An aspartate flanked by acidic and hydrophobic neighbours sits at the centre of a largely helical site on TomB, the Hha toxicity modulator of Escherichia coli O157:H7. The binder designed against this target is a nanobody.

TomB sequence: MDEYSPKRHDIAQLKFLCETLYHDCLANLEESNHGWVNDPTSAINLQLNELIEHIATFALNYKIKYNEDNKLIEQIDEYLDDTFMLFSSYGINMQDLQKWRKSGNRLFRCFVNATKENPASLSC

Starting nanobody: EVQLVESGGGLVQPGGSLRLSCAASGFTSEIYLMGWFRQAPGQEREFVAWIKGYSGKTYYSDSAKGRFTISRDNAKNTVYLQMNSLKPEDTGVYFCAKSRRESTDPSDYDSWGQGTQVTVSS

The two are predicted to dock like this:
Amino acid sequence: MDEYSPKRHDIAQLKFLCETLYHDCLANLEESNHGWVNDPTSAINLQLNELIEHIATFALNYKIKYNEDNKLIEQIDEYLDDTFMLFSSYGINMQDLQKWRKSGNRLFRCFVNATKENPASLSC
Amino acid sequence: EVQLVESGGGLVQPGGSLRLSCAASGFTSEIYLMGWFRQAPGQEREFVAWIKGYSGKTYYSDSAKGRFTISRDNAKNTVYLQMNSLKPEDTGVYFCAKSRRESTDPSDYDSWGQGTQVTVSS
């Protein structure tokens, strides 16, 4: 049983979901080994979209539950925008890939700070 | 495959307000960014505003800034344009459209609604 606050538990769950999305995205990028085929209607991309929607719903519920809209949630939503864009067309656009890597890096630095018990880290 | 349907247009006096809606249906998982454009008779389509899918970040043309607000309700797959302080020069057909990237150029938008008429006259 986690004896932390419910808010810390929910942040840990958001982190887990975002890490899962990130690793699934990396696996999808490796499967398109030749870099030219991304099928937005594939089972893999449909699963990615379901996870994106799940994270978006969780983040919205977090804002409502704690009556706050903070930098972590903002970074999650930007990461979801970039993830969706990266896999929404045939082929992988290199500018989209770079945006995705940058927003992912910012997001996971946010999570590292948020879990270090520094109150300022919740703002990133 | 995505269908976009505008509604909420009408006749209004100068200084009035209207709220336009754009309902998306079909394969809506392809929607990254939604935008509003307007077209007066004999003119090219003019960018009004866009909004991103998850972050909700917005961008406005100079003529819309401060008077118009774009928003979205993802549960309803609907985007809104709240238009306040309307002027006769706002008269035209208002179109919603979708894009895979941020742009004010109509050629970057790949699906369009049929439009809703807005008329501002005294």

All structures and binding effects here are computed, and none has been measured. Numbering runs sequentially along each chain, without an antibody scheme.

That aspartate, TomB's Asp81, meets the nanobody's Tyr32 in the CDR1 loop and Lys52, Tyr54 and Ser55 in CDR2. Each variant is compared with the parent sequence, the best design so far. All mutations are in the nanobody.

## Variant 1

What do I31M, Y32M and K52R do? Ile31 in CDR1 has no stable contact, Tyr32 rests on TomB's Asp81, Phe84 and Met85, and Lys52 lies against Asp81.

The variant ranks worse. Met32 reaches TomB's Phe84, Met85 and Ser88 but loses Asp81, and Met31 stays unengaged. Arg52 forms a salt bridge with Asp81 but approaches the target's Lys99, so repulsion may offset that gain.

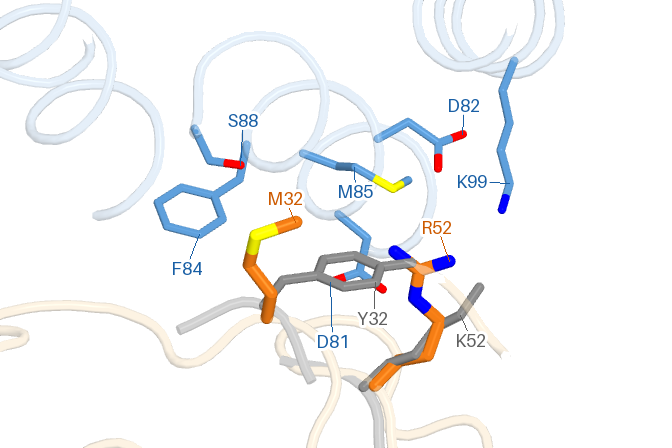
Y32M and K52R near TomB's Asp81, Phe84, Met85 and Lys99, with old side chains gray, new ones orange and target residues blue. The close-ups each come from a single predicted structure, whose polar contacts are dashed; the text goes by what most predictions agree on, which may be fewer bonds.

## Variant 2

How do S29I and Y54F fare? Ser29 in CDR1 has no lasting partner. Tyr54 nestles among TomB's Ile52, Ala56, Asp77, Leu80 and Asp81, hydrogen bonding to Glu53 and, through backbone, to Asp81.

Predicted affinity decreases, and the nanobody cannot be placed reliably. Phenylalanine lacks the hydroxyl that bonds to Glu53, but the bulkier Ile29 could equally be responsible.

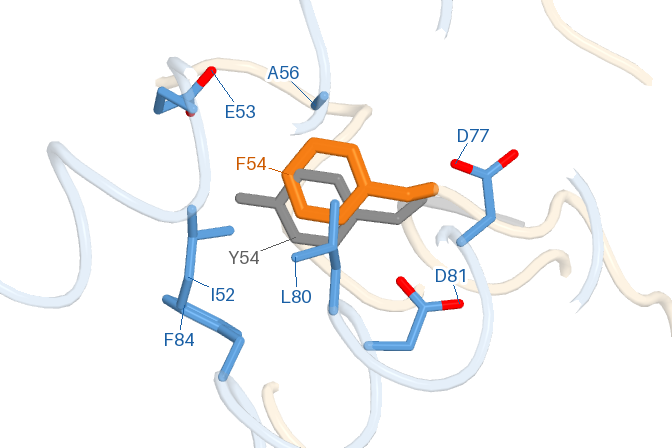
Y54F among TomB's Ile52, Glu53, Ala56 and Leu80.

## Variant 3

What follows from G53H and R100Q? Gly53 in CDR2 grazes TomB's Asp81, while Arg100 in CDR3 leans on TomB's Ser88 and hydrogen bonds to its backbone.

The ranking is about the same. His53 still grazes Asp81, and Gln100 only brushes the target's Phe84, Met85 and Ser88, suggesting that the arginine is dispensable.

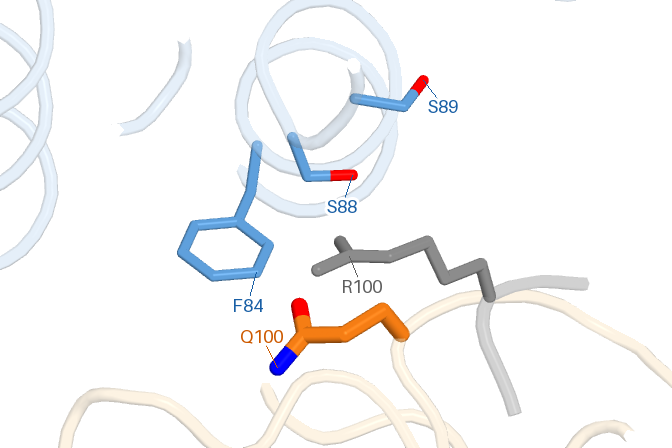
R100Q beside TomB's Phe84, Ser88 and Ser89.

## Variant 4

What happens with F27S, Y32V and Y54D? Phe27 in CDR1 makes no regular contact, Tyr32 covers TomB's Asp81, Phe84 and Met85, and Tyr54 occupies the patch around Ile52 and Leu80.

This variant is predicted to bind far more weakly, with no dependable pose. Asp54 would bring negative charge toward the target's Glu53, Asp77 and Asp81, a plausible penalty, though the other lost rings may contribute.

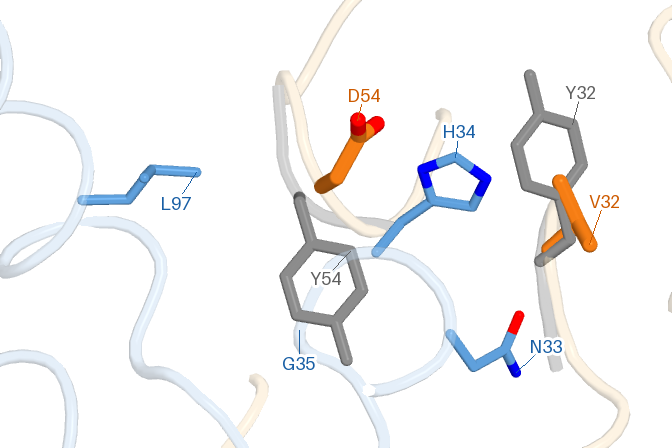
Y54D and Y32V with TomB's Asn33, His34 and Leu97, the old binder overlaid on the new pose.

## Variant 5

Where do S29N, Y32A and R100Y lead? Ser29 is unengaged, Tyr32 contacts TomB's Asp81, Phe84 and Met85, and Arg100 holds Ser88.

Predicted affinity hardly changes. Asn29 skims the target's Glu53 and Ala32 its Phe84, while Tyr100 settles against Phe84 and Ser88. The nanobody's Leu33 gains Met85 and Lys52 pairs with Asp82, but Lys57 loses its salt bridge to Glu78. Gains and losses may cancel.

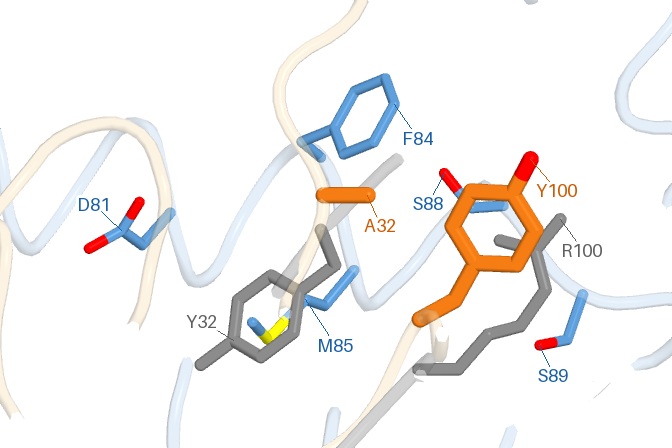
R100Y and Y32A around TomB's Phe84, Met85 and Ser88.

## Variant 6

What is the effect of K52H and S55K? Lys52 touches TomB's Asp81. Ser55 sits against Asp77 and Glu78 and makes side-chain and backbone hydrogen bonds to Asp81.

The pair ranks far worse and yields no trustworthy pose. Although lysine complements an acidic surface, it probably cannot reproduce serine's close fit. Losing Lys52 may also matter.

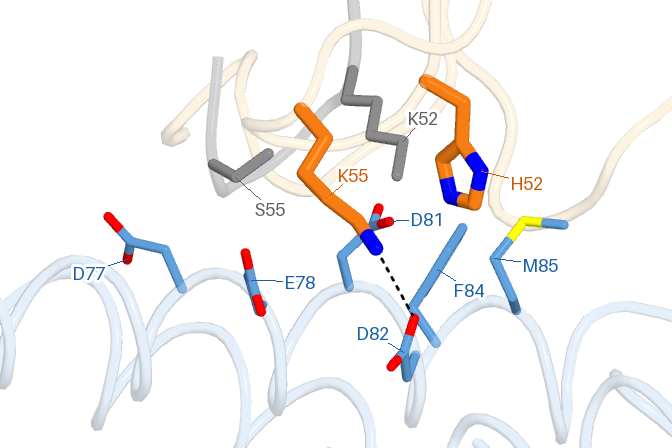
S55K and K52H near TomB's Asp77, Glu78, Asp81 and Asp82.

## Variant 7

How does the design respond to Y32F, Y54F and R100S? Tyr32 lies on TomB's Asp81, Phe84 and Met85, Tyr54's hydroxyl bonds to Glu53, and Arg100 bonds to Ser88.

It ranks about level with the parent sequence. Phe54 retains its packing without the Glu53 bond, Phe32 keeps only Phe84, and Ser100 makes glancing contact. The nanobody's Ile31 gains Phe84, and Lys52 pairs with TomB's Asp82. Here the ring at 54 seems to matter more than its hydroxyl.

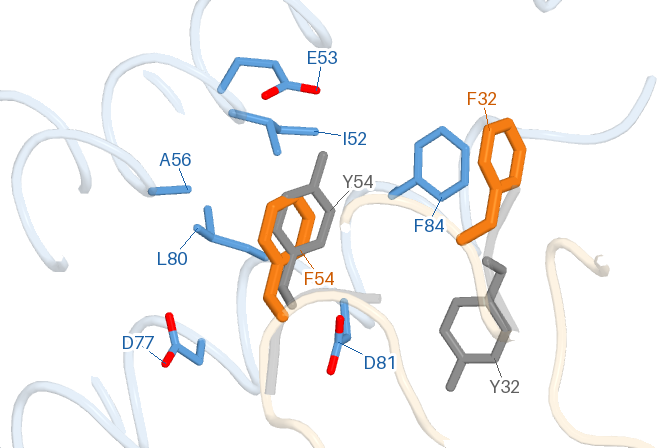
Y54F and Y32F with TomB's Ile52, Glu53, Asp81 and Phe84.

## Variant 8

What comes of K52N, Y54I and R100H? Lys52 meets TomB's Asp81, Tyr54 spans the patch from Ile52 to Asp81, and Arg100 rests on Ser88.

Predicted affinity decreases sharply, and the binding position is uncertain. Branched isoleucine may be a poor substitute for a flat ring, although its effect is not isolated.

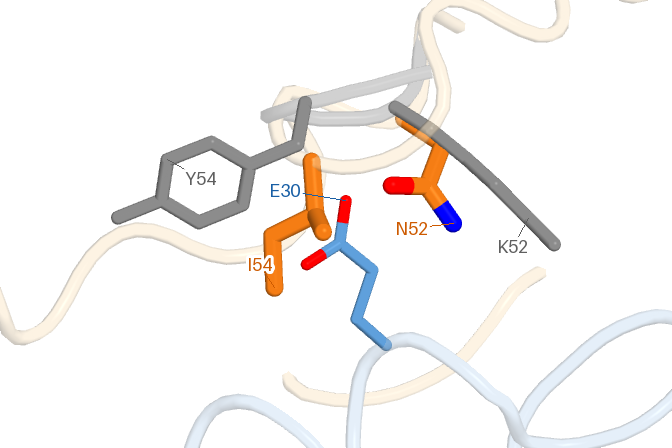
Y54I and K52N with TomB's Glu30, the old binder overlaid on the new pose.

## Variant 9

What if Y32F is paired with R100F? The old tyrosine touches TomB's Asp81, Phe84 and Met85, and the arginine Ser88.

The variant ranks far worse, with no reliable pose to explain why. Phe32 is tolerated alongside Ser100, and Tyr100 alongside Ala32, so rings at both positions may crowd each other.

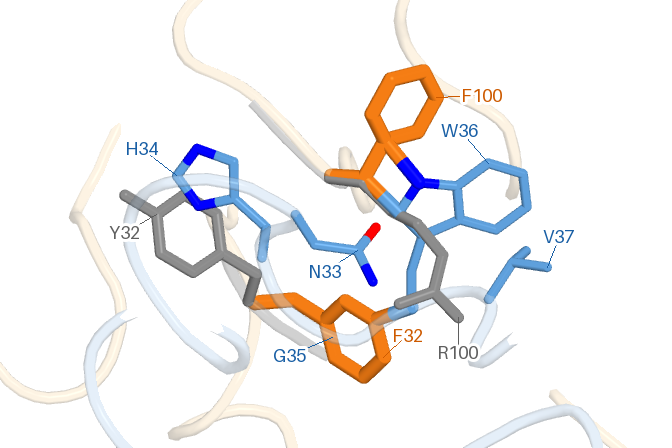
Y32F and R100F with TomB's His34, Trp36 and Val37, the old binder overlaid on the new pose.

## Variant 10

How do S29G, Y32F and R100S combine? Ser29 lacks a partner, Tyr32 covers TomB's Asp81, Phe84 and Met85, and Arg100 bonds to Ser88.

Predicted affinity is essentially unchanged. Phe32 keeps the tyrosine's partners, suggesting that the hydroxyl is optional, while Gly29 and Ser100 only brush the target. The nanobody's Lys52 pairs with Asp82 and Arg101 bonds to Ser89, but Tyr54 loses Asp77.

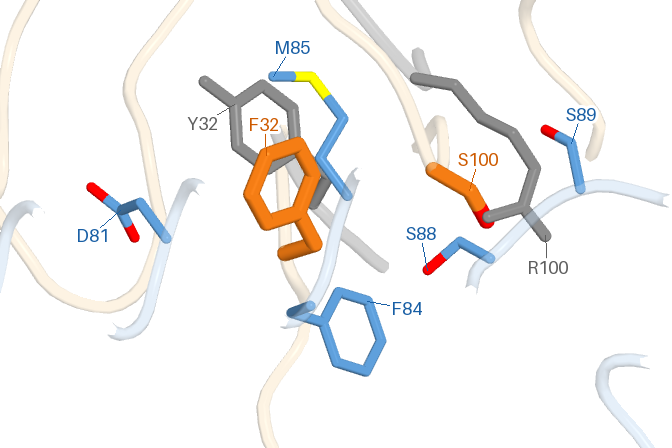
Y32F and R100S near TomB's Asp81, Phe84, Met85 and Ser88.

## Variant 11

What does E102D do alone? Glu102 in CDR3 has no consistent contact with TomB.

The variant is predicted to bind more tightly and replaces the starting design as the parent sequence. Asp102 lies against the target's Met85 and forms a salt bridge with Lys99. The charge is unchanged, so the shorter side chain probably positions its carboxylate better.

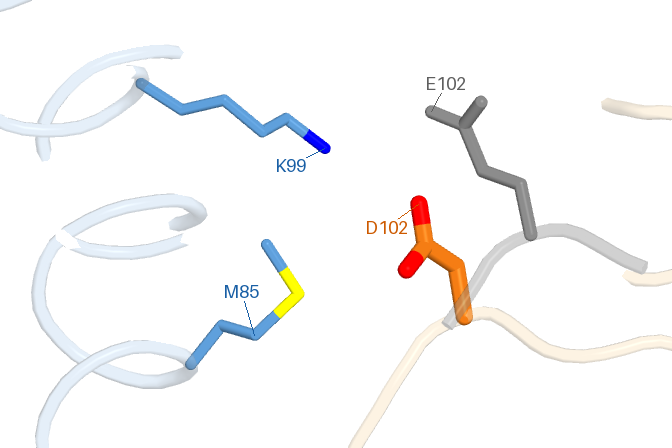
E102D beside TomB's Met85 and Lys99.

## Variant 12

How do K52Y and D102W compare? Lys52 touches TomB's Asp81 and sits near the like-charged Lys99, while Asp102 engages Met85 and Lys99.

They rank far worse, and no convincing pose emerges. Tryptophan cannot keep the salt bridge, and the added rings may not fit.

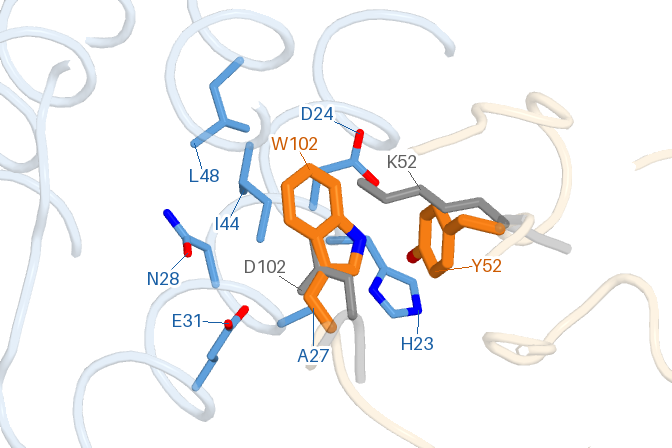
D102W and K52Y with TomB's His23, Asp24 and Ile44, the old binder overlaid on the new pose.

## Variant 13

What results from Y54V and K57R? Tyr54 fills TomB's patch around Ile52, Glu53 and Leu80, and Lys57 in CDR2 forms a salt bridge with Glu78.

Predicted affinity decreases greatly, leaving the pose unresolved. Arginine preserves the charge, so the likelier cause is valine being too small to replace the ring.

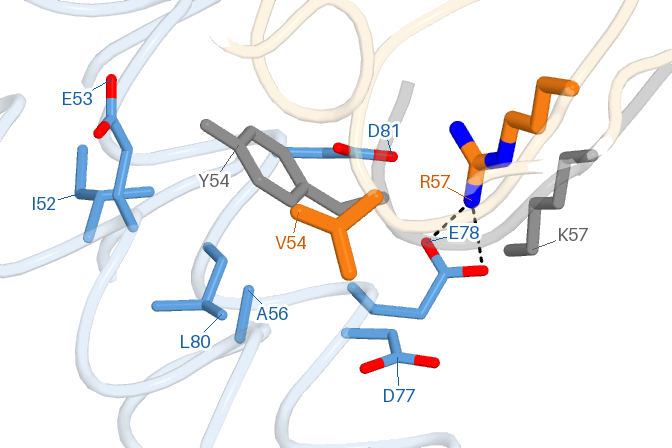
Y54V and K57R near TomB's Ile52, Glu53, Glu78 and Leu80.

## Variant 14

What about K52N with R100L? Lys52 lies on TomB's Asp81 near Lys99, and Arg100 contacts Ser88 through packing and a backbone hydrogen bond.

This nanobody is predicted to bind much more weakly and has no dependable placement. Position 100 accepts several other side chains, whereas every variant replacing Lys52 ranks worse. That implicates K52N without proving it.

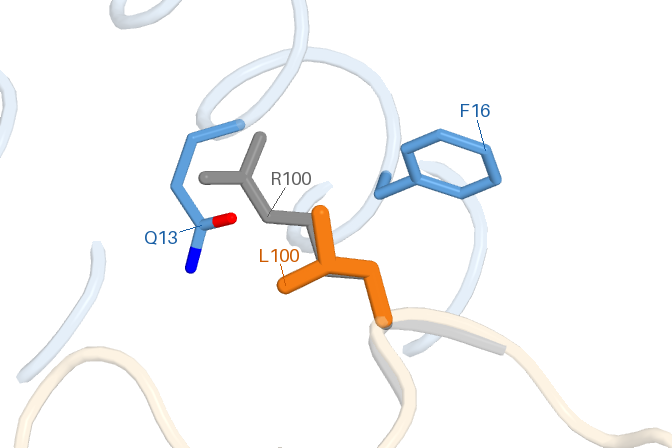
R100L with TomB's Gln13 and Phe16, the old binder overlaid on the new pose.

## Variant 15

What does G53Y bring? Gly53 only skims TomB's Asp81.

The ranking stays about the same, and the parent sequence is kept. Tyr53 merely brushes the target's Glu53 and Asp81, so its ring probably finds room but little to grip.

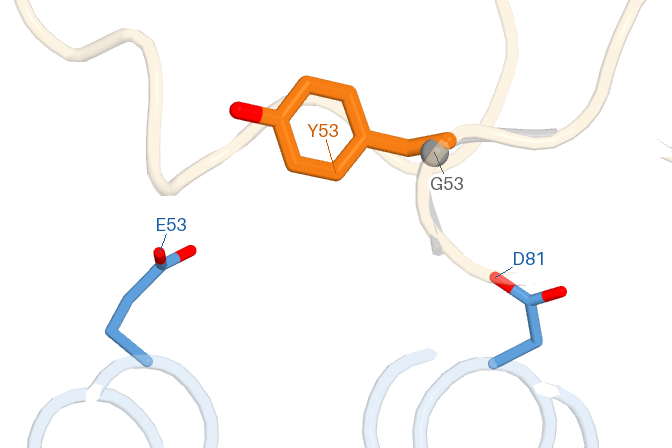
G53Y beside TomB's Glu53 and Asp81.

## Variant 16

How do E30R, I31G and R100S fare? Glu30 and Ile31 in CDR1 have no stable partners, and Arg100 rests on TomB's Ser88.

Predicted affinity increases greatly, making this the parent sequence. Arg30 forms a salt bridge with the target's Glu53, Gly31 grazes Phe84, and Ser100 hydrogen bonds to Ser88, while Tyr32 loses Asp81. Removing negative charge near an acidic surface may help, as may glycine's flexibility, but the mutations' contributions cannot be separated.

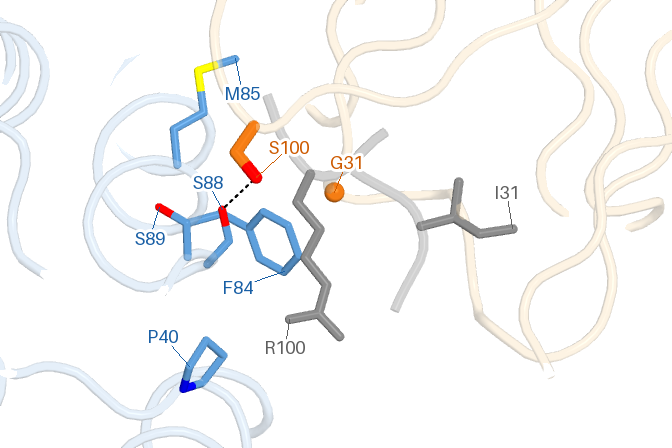
R100S and I31G near TomB's Phe84, Met85 and Ser88.

## Variant 17

What happens with R30Q and G53H? Arg30 pairs with TomB's Glu53, and Gly53 lightly touches Asp81.

The variant ranks better and is carried forward. Gln30 lies against Glu53 without a salt bridge, and His53 only grazes Asp81. The nanobody's Ser29 now bonds to TomB's Asn49 and contacts Phe84, which Tyr54 no longer does. A shift in CDR1 may explain the gain, and positive charge at 30 appears unnecessary.

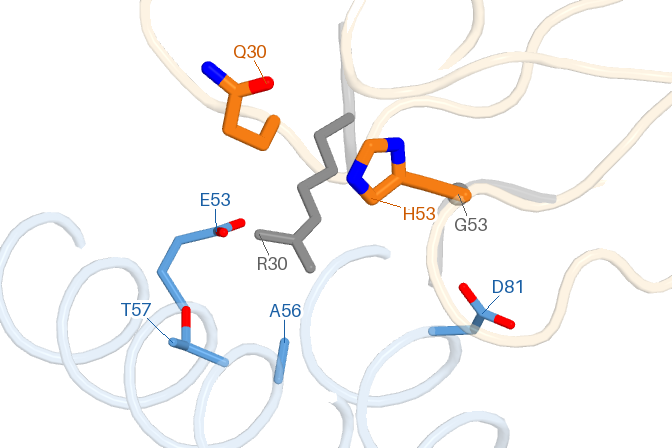
R30Q and G53H near TomB's Glu53, Ala56, Thr57 and Asp81.

## What TomB wants from a binder

Variant 17 is the best design overall. It carries E30Q, I31G, G53H, R100S and E102D, ranks far better than the start, and has a confidently predicted interface.

Final nanobody: EVQLVESGGGLVQPGGSLRLSCAASGFTSQGYLMGWFRQAPGQEREFVAWIKHYSGKTYYSDSAKGRFTISRDNAKNTVYLQMNSLKPEDTGVYFCAKSSRDSTDPSDYDSWGQGTQVTVSS

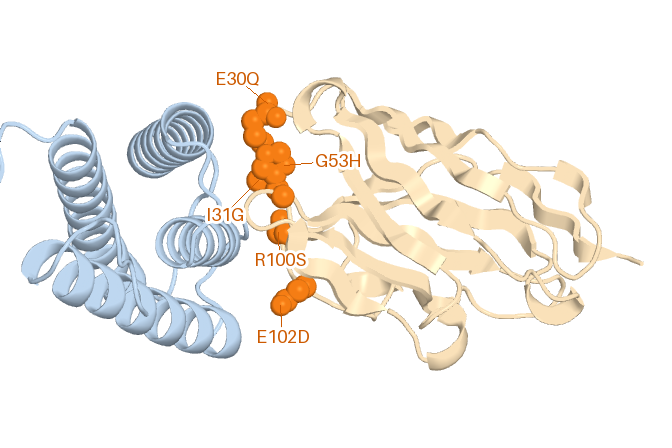
The final complex, with TomB pale blue, the nanobody pale orange and side chains that differ from the start as orange spheres.

The predictions favor a CDR2 built around TomB's Asp81: lysine at 52, a small hydrogen-bonding serine at 55, and an aromatic ring at 54 covering the target's Ile52, Ala56 and Leu80. The nanobody's Tyr32 and Leu33 extend that packing to Phe84 and Met85, while position 53 is permissive.

In CDR3, aspartate at 102 facing TomB's Lys99 is the only predicted gain traced to a single mutation. Beside it, Ser100 bonds to the target's Ser88, and Arg101 engages Gln95 and Asp96. In CDR1, the favored combination is a small polar Ser29, a neutral Gln30 and a flexible Gly31.

The predictions argue against aliphatic or acidic residues at 54, replacing Lys52, bulky side chains at 55 or 102, and phenylalanine at both 32 and 100, though each warning rests on variants with several mutations.